The target was dCMP deaminase from Verrucomicrobiales.

Target sequence: MSSEATSALTAARLTIPEYAMALAHVASLRSEDPFRKVGAVAIDFDNRVIGTAYNGLAPGYNATPDFWADRDARRKYMLHAEVNLCSLFTRGNVKLVACTTKPCTSCMQMLCAYGVKEVYFRDDYPESEADAIAARYGIPLMQLAGYPQVIPAVQSAAAS

Starting minibinder sequence: QSEIEREVESIMARIQEAVEELEANPDATAEDRELAKMGKVYIQEGLDDLEEAEQGKPSAEVFLRQDDLAAQAMLAKLQAANAQ

Here is the predicted structure of the unmutated complex.
Amino acid sequence: MSSEATSALTAARLTIPEYAMALAHVASLRSEDPFRKVGAVAIDFDNRVIGTAYNGLAPGYNATPDFWADRDARRKYMLHAEVNLCSLFTRGNVKLVACTTKPCTSCMQMLCAYGVKEVYFRDDYPESEADAIAARYGIPLMQLAGYPQVIPAVQSAAAS
Amino acid sequence: QSEIEREVESIMARIQEAVEELEANPDATAEDRELAKMGKVYIQEGLDDLEEAEQGKPSAEVFLRQDDLAAQAMLAKLQAANAQ
Repeated sequence: MSSEATSALTAARLTIPEYAMALAHVASLRSEDPFRKVGAVAIDFDNRVIGTAYNGLAPGYNATPDFWADRDARRKYMLHAEVNLCSLFTRGNVKLVACTTKPCTSCMQMLCAYGVKEVYFRDDYPESEADAIAARYGIPLMQLAGYPQVIPAVQSAAAS
Repeated sequence: QSEIEREVESIMARIQEAVEELEANPDATAEDRELAKMGKVYIQEGLDDLEEAEQGKPSAEVFLRQDDLAAQAMLAKLQAANAQ
């Protein structure tokens, strides 16, 4: 099953940005946020995955329905995927970051501070100033709109 | 009003009906009560994002699509609980 599922997922060889975005999408599915699932992936200069991250709460915090009902608390305490991602890399060793949502203003500033060479996003966040920040520092910020498309579970026959 | 806004309004109404059915069930377990409470959270999130869409927020469509997907999963859980 795994070799056939892998073949279906790689029927066309992914570019490194596409590969990173597909991993970021999968990472986002681990988010405890029922509404806003964001994932991010960092790739090094050897095109290896440094790590994956998703938006969430710090270890040891257990959210209740009252927390999820409180938008102000979520804004204050939910850590952005990019913030969680930066704990996994060292300044200057990141070639690219793929994030399922355009980084917010402060996250883009942070990525610049870590020396990330290029940033990709899937879903636009027009309120973010990330475009202006990226342009100021000469960091490509590029959209992979609609990527990844959900690859249909056409491999249901392979599971039999 | 856009198609996604109508879809979100429709699914939130269905969640509301399922929550009310579960709350009215005298045999509801503690887990059922917690599920109903979360169902109300999903409804409020959708309503808040519908309001932001009415205000013209540029990200509104993405948020509403996320709400719709989350709501579909919640509705399925509520319906399964009510089917017991």

Every structure and every effect on binding described here was computed, and none was measured.

## Variant 1: M38E

M38, on helix 2 of the binder, rested against the target's P65 and W68 and was replaced with glutamate. Predicted affinity fell sharply, so the starting design remained the baseline. The variant could not be placed reliably on the target. Proline and tryptophan offer a largely nonpolar surface, which probably could not compensate a carboxylate for the water it would lose there.

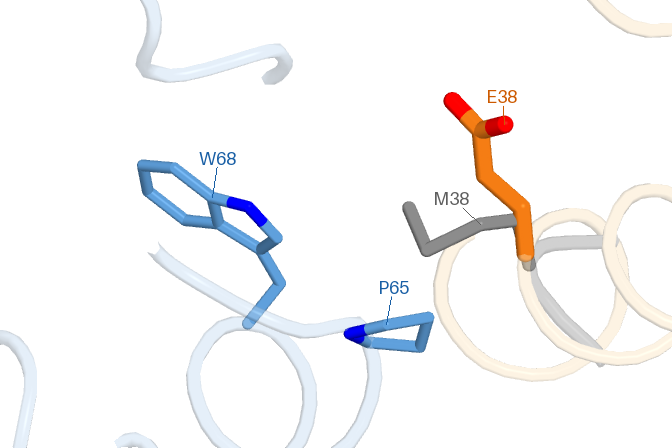
M38E overlaid on the baseline pose, with the old side chain in gray, the new one in orange and target residues P65 and W68 in blue. Each close-up shows one of several predicted models, with close polar atoms joined by dashes; a bond that most other predictions lack is treated as absent in the text.

## Variant 2: D49E and P58V

D49E lengthened a helix 2 acid that formed salt bridges with the target's R36 and R71, while P58V replaced a loop proline lying against the target's P126 and E127. The pair scored far below the baseline and was dropped. No dependable pose emerged. The longer acid may have fitted poorly, or the loop may have needed proline's rigidity, but the effects could not be separated.

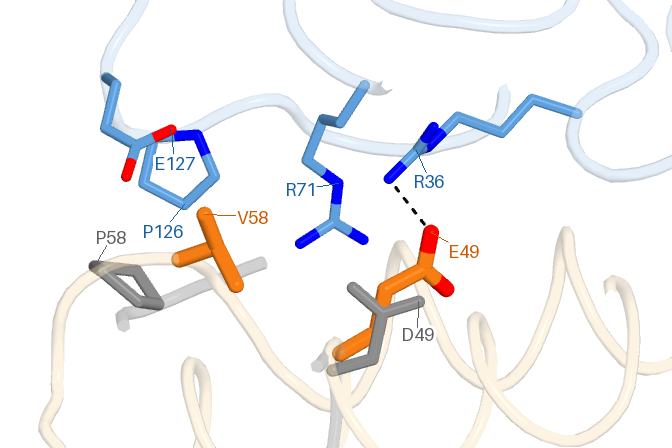
D49E and P58V with target residues R36, R71, P126 and E127.

## Variant 3: E45M

Methionine replaced E45 of helix 2, which touched the target's F35 and paired with its R36, R71 and R74. The calculation disfavored the change, and E45 stayed. M45 still met F35 but could not form the salt bridges, and the binder's K37 also lost its pairing with target D66. New contacts, from binder E52 to target R75 and from binder L69 to target P152, apparently did not make up for removing a negative charge from the arginine cluster.

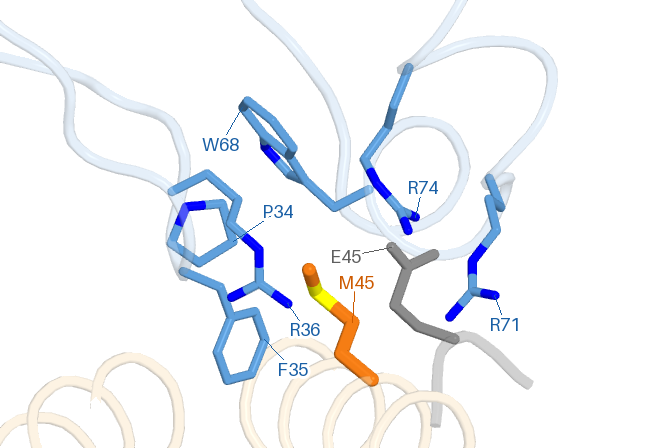
E45M with target residues including F35, R36, R71 and R74.

## Variant 4: D48L and V62L

Leucine went in at both D48 on helix 2, which lay against the target's R71 and formed a salt bridge with it, and V62 on helix 3, which had no consistent target contact. Predicted affinity rose substantially, and both replacements entered the baseline.

L48 retained the packing against R71 without the charge, and L62 reached the target's D123. Binder V41 also gained contact with target P65, as did the binder's Q66 by packing against target R36. Leucine plausibly suited the aliphatic stem of R71, while the extra length at 62 may have filled a gap. Neither replacement was tested alone, so the credit belonged to the pair.

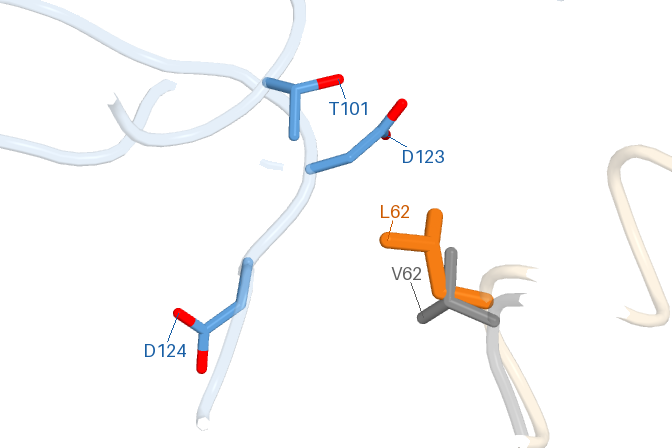
V62L with target residues T101, D123 and D124.

## Variant 5: E7W and E52L

E7W changed a helix 1 residue with no lasting target contact, and E52L changed a helix 2 glutamate paired with the target's R71. This variant ranked much lower than the baseline and was set aside. W7 found no partner, L52 only grazed R71, the pose shifted, and binder E34 came away from target P65. The lost salt bridge was the likelier cause, although an indirect effect of the tryptophan could not be excluded.

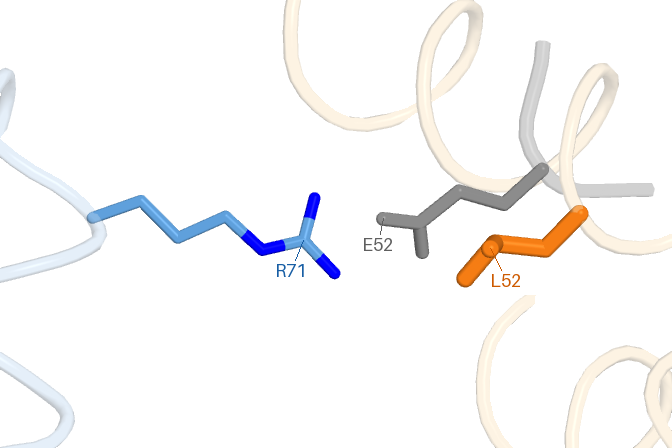
E52L with target residue R71.

## Variant 6: E34A

E34 on helix 2, which touched the target's P65, was trimmed to alanine. Predicted affinity was essentially unchanged, and the baseline kept E34. A34 made no persistent contact with the target, suggesting that the glutamate's contact had contributed little.

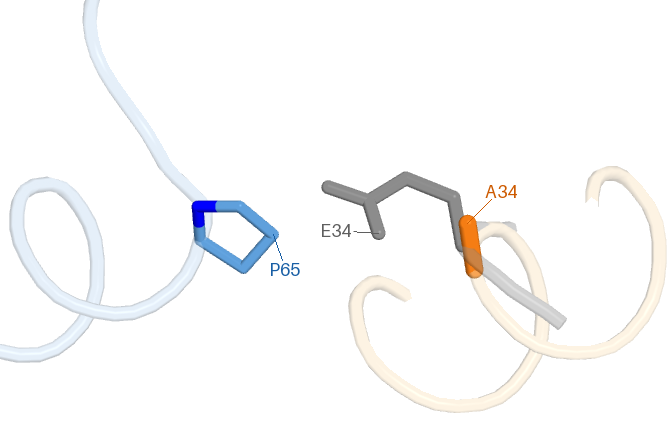
E34A with target residue P65.

## Variant 7: V41W

Tryptophan replaced V41, a helix 2 residue nestled among the target's F35, P65, W68 and A69. It was strongly disfavored by the calculation and was not kept. The modelled complex had no trustworthy arrangement. Valine seemed to fill a small hydrophobic hollow, where an indole ring would probably have held the two surfaces apart.

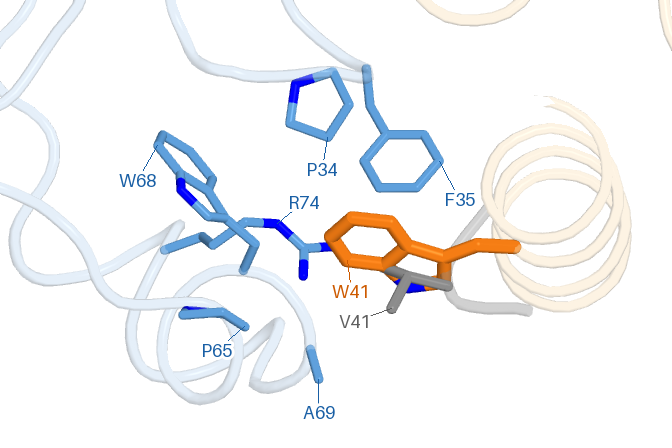
V41W with target residues including F35, P65, W68 and A69.

## Variant 8: L62H and A70Q

Both replacements lay on helix 3: L62H at the contact with the target's D123, and A70Q at a contact with its F35. The variant scored below the baseline and was discarded.

H62 still touched D123, and Q70 reached the target's K37 as well as F35. Binder M38 and L69 gained contacts with target P34 and P152, respectively, and binder Y42 hydrogen-bonded to the P34 backbone. Meanwhile, binder P58, S59 and Q66 lost their respective packing against target P126, Y125 and R36. Those losses may have outweighed the gains, but neither replacement could be singled out.

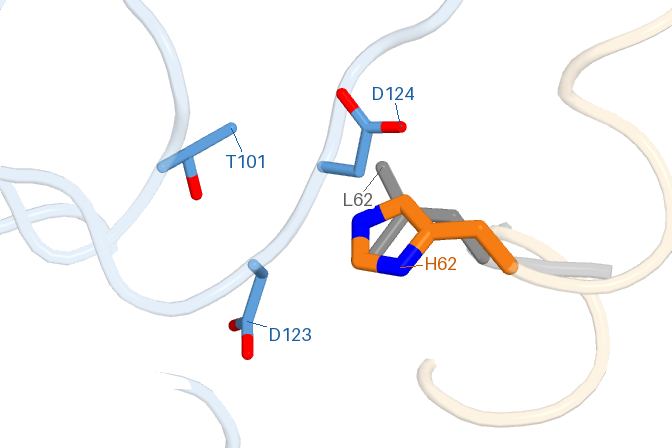
L62H with target residues T101, D123 and D124.

## Variant 9: Q66F

Q66 on helix 3 lay against the target's R36 and hydrogen-bonded to it. With phenylalanine in its place, predicted affinity fell steeply, so glutamine was retained. The pose was too uncertain to read contacts from. Phenylalanine could not have preserved the hydrogen bond, and its rigid ring may also have crowded the arginine.

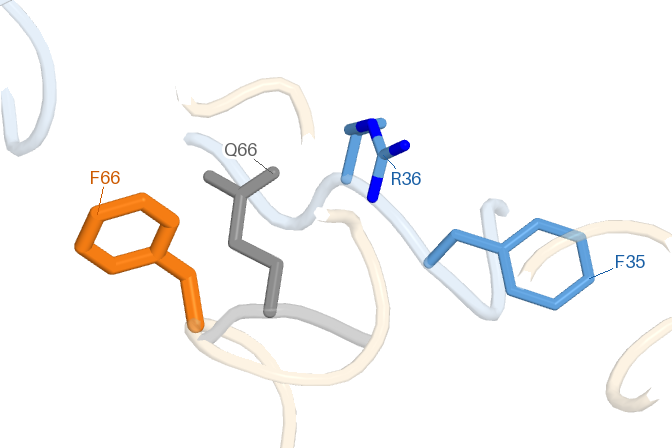
Q66F overlaid on the baseline pose, with target residues F35 and R36.

## Variant 10: Y42H and L48E

On helix 2, Y42H altered the ring covering the target's P34 and F35, and L48E put an acid where leucine had leaned on its R71. The combination ranked far lower and went no further. It gave no well-defined complex. The smaller, more polar histidine may have covered the nonpolar patch poorly, and glutamate may have sacrificed useful packing along R71. Either or both could have been responsible.

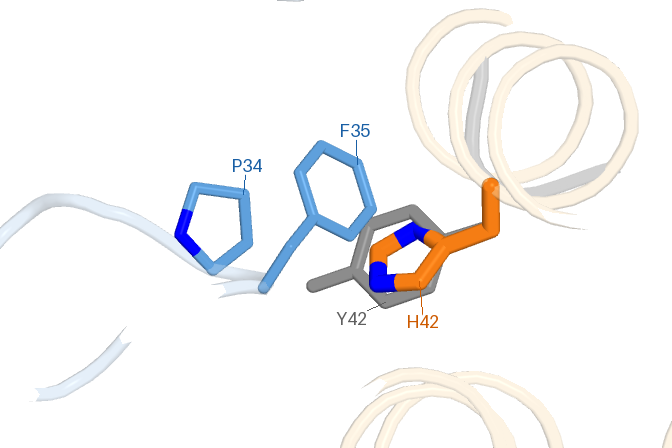
Y42H overlaid on the baseline pose, with target residues P34 and F35.

## Variant 11: F63Y and Q66Y

Tyrosines replaced F63 and Q66 on helix 3. Both original residues touched the target's R36, and Q66 also hydrogen-bonded to it. The variant scored far below the baseline, which stayed as it was.

Both tyrosines still lay against R36, but Y66 hydrogen-bonded to the target's T101 and D123 instead. On helix 2, the binder's E34, M38 and V41 all lost contact with target P65. Added bulk on one helix may have eased the other off the surface. The result echoed Q66F, although F63Y could have contributed.

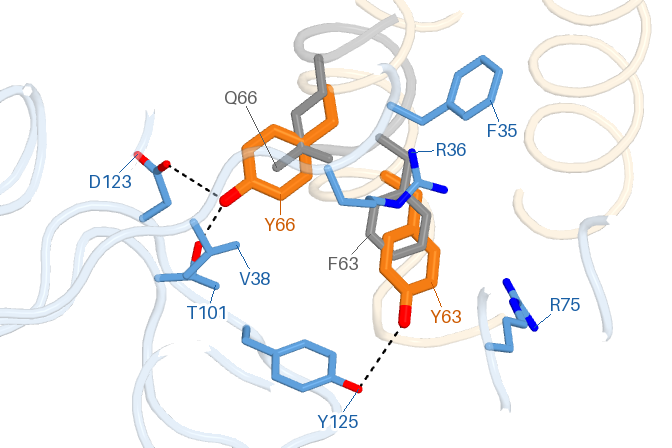
F63Y and Q66Y with target residues including R36, T101 and D123.

## Variant 12: D49T

Threonine replaced D49, the helix 2 aspartate bridging the target's R36 and R71. The calculation favored this replacement, and it joined L48 and L62 in the baseline. T49 gave up the salt bridges and hydrogen-bonded to R71, so the contacts alone did not explain the gain. With binder E45, E52 and D67 already serving these arginines, a compact neutral residue may have cost less to bury than another acid. That would also fit the earlier variant containing D49E.

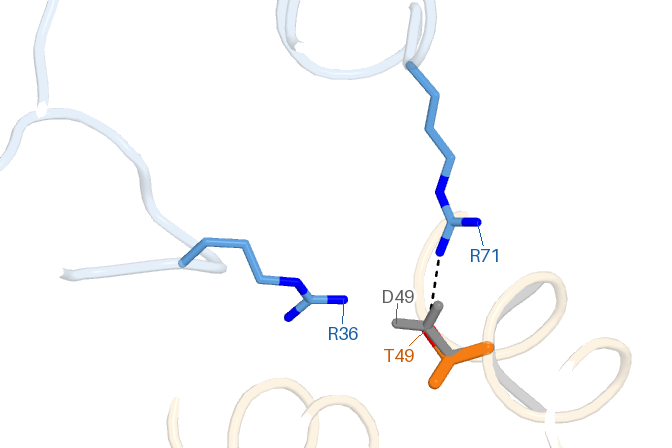
D49T with target residues R36 and R71.

## Variant 13: L47Q and A73E

L47Q on helix 2 and A73E on helix 3 introduced polar side chains at positions with no regular target contact. The variant ranked about level with the baseline, and neither replacement was adopted. The new residues did not engage the target either, which probably explained the lack of effect.

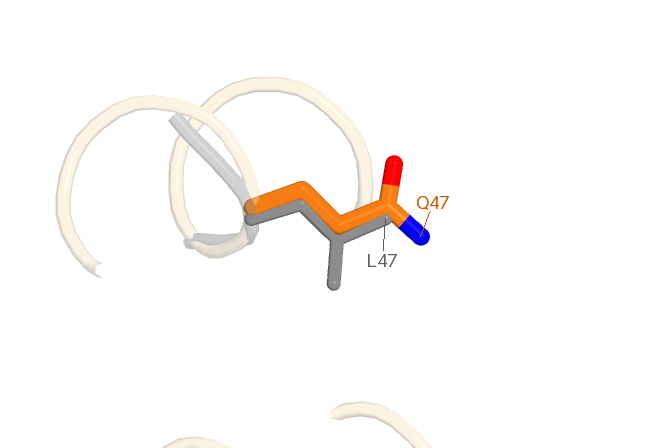
L47Q, with no target residue near enough to be drawn.

## Variant 14: E34Y and Q66R

E34Y changed the helix 2 residue beside the target's P65, and Q66R changed the helix 3 glutamine hydrogen-bonded to its R36. Predicted affinity fell, and the pair was dropped. Y34 maintained contact with P65, while R66 left R36 to form a hydrogen bond with target T101 and a salt bridge with target D123. Since position 34 had tolerated alanine, suspicion fell more on the lost R36 bond and the added positive charge, though Y34 was never tested alone.

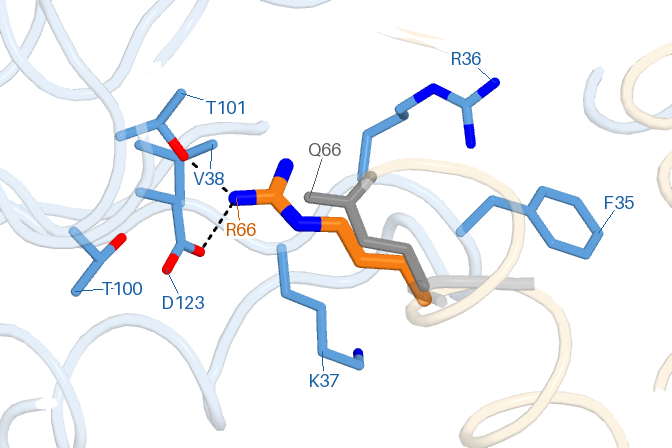
Q66R with target residues including R36, T101 and D123.

## Variant 15: E52R

E52R reversed the charge of the helix 2 glutamate paired with the target's R71. It was heavily disfavored by the calculation, and E52 remained. R52 lost the salt bridge and merely brushed the target's E127. Repulsion from R71 may have contributed, but the similar result for the variant containing neutral L52 suggested that the salt bridge itself mattered.

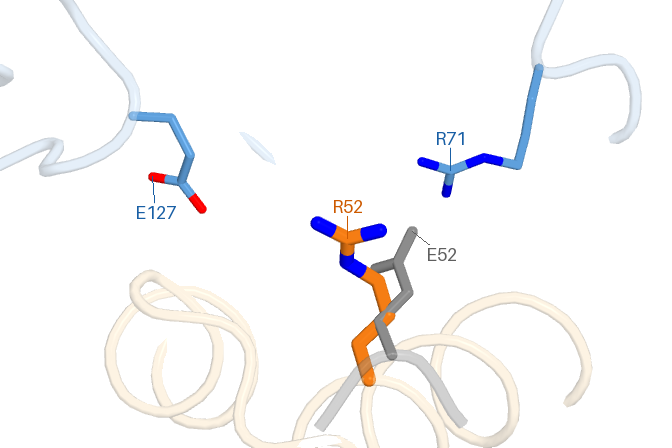
E52R with target residues R71 and E127.

## The final design

The best design carried D48L, V62L and D49T. It ranked far higher than the starting design, and its interface was predicted with confidence.

Final sequence: QSEIEREVESIMARIQEAVEELEANPDATAEDRELAKMGKVYIQEGLLTLEEAEQGKPSAELFLRQDDLAAQAMLAKLQAANAQ

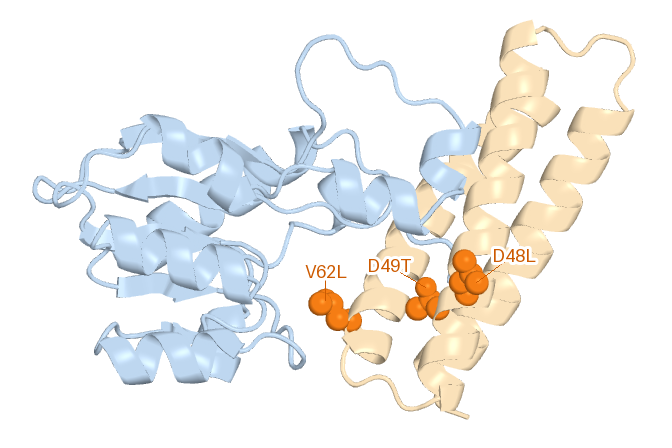
The final complex, with the target in pale blue, the binder in pale orange and the replaced side chains L48, T49 and L62 as orange spheres.

## What the predictions favored

Against the target's nonpolar patch of P34, F35, P65, W68 and A69, the predictions favored closely fitted hydrophobic side chains on helix 2: methionine at 38, a small valine at 41 and, less certainly, tyrosine at 42. Around the target's R36, R71 and R74, they favored selectively placed charge, with acids at binder positions 45 and 52 but a small, neutral polar residue at 49. Leucines at 48 and 62 were favored as a pair.

On helix 3, glutamine at 66, hydrogen-bonded to target R36, outranked every variant with an aromatic residue or arginine there. Binder F63 and D67 also engaged R36, and P58 and S59 met the target's Y125 to E127 loop, but their individual contributions were not isolated. Binder positions 47 and 73 tolerated polar residues, and 34 tolerated alanine.

The changes to avoid, by these predictions, were an acid at 38, bulk at 41, loss of the acid at 45 or 52, and larger residues at 66, even when they made new contacts.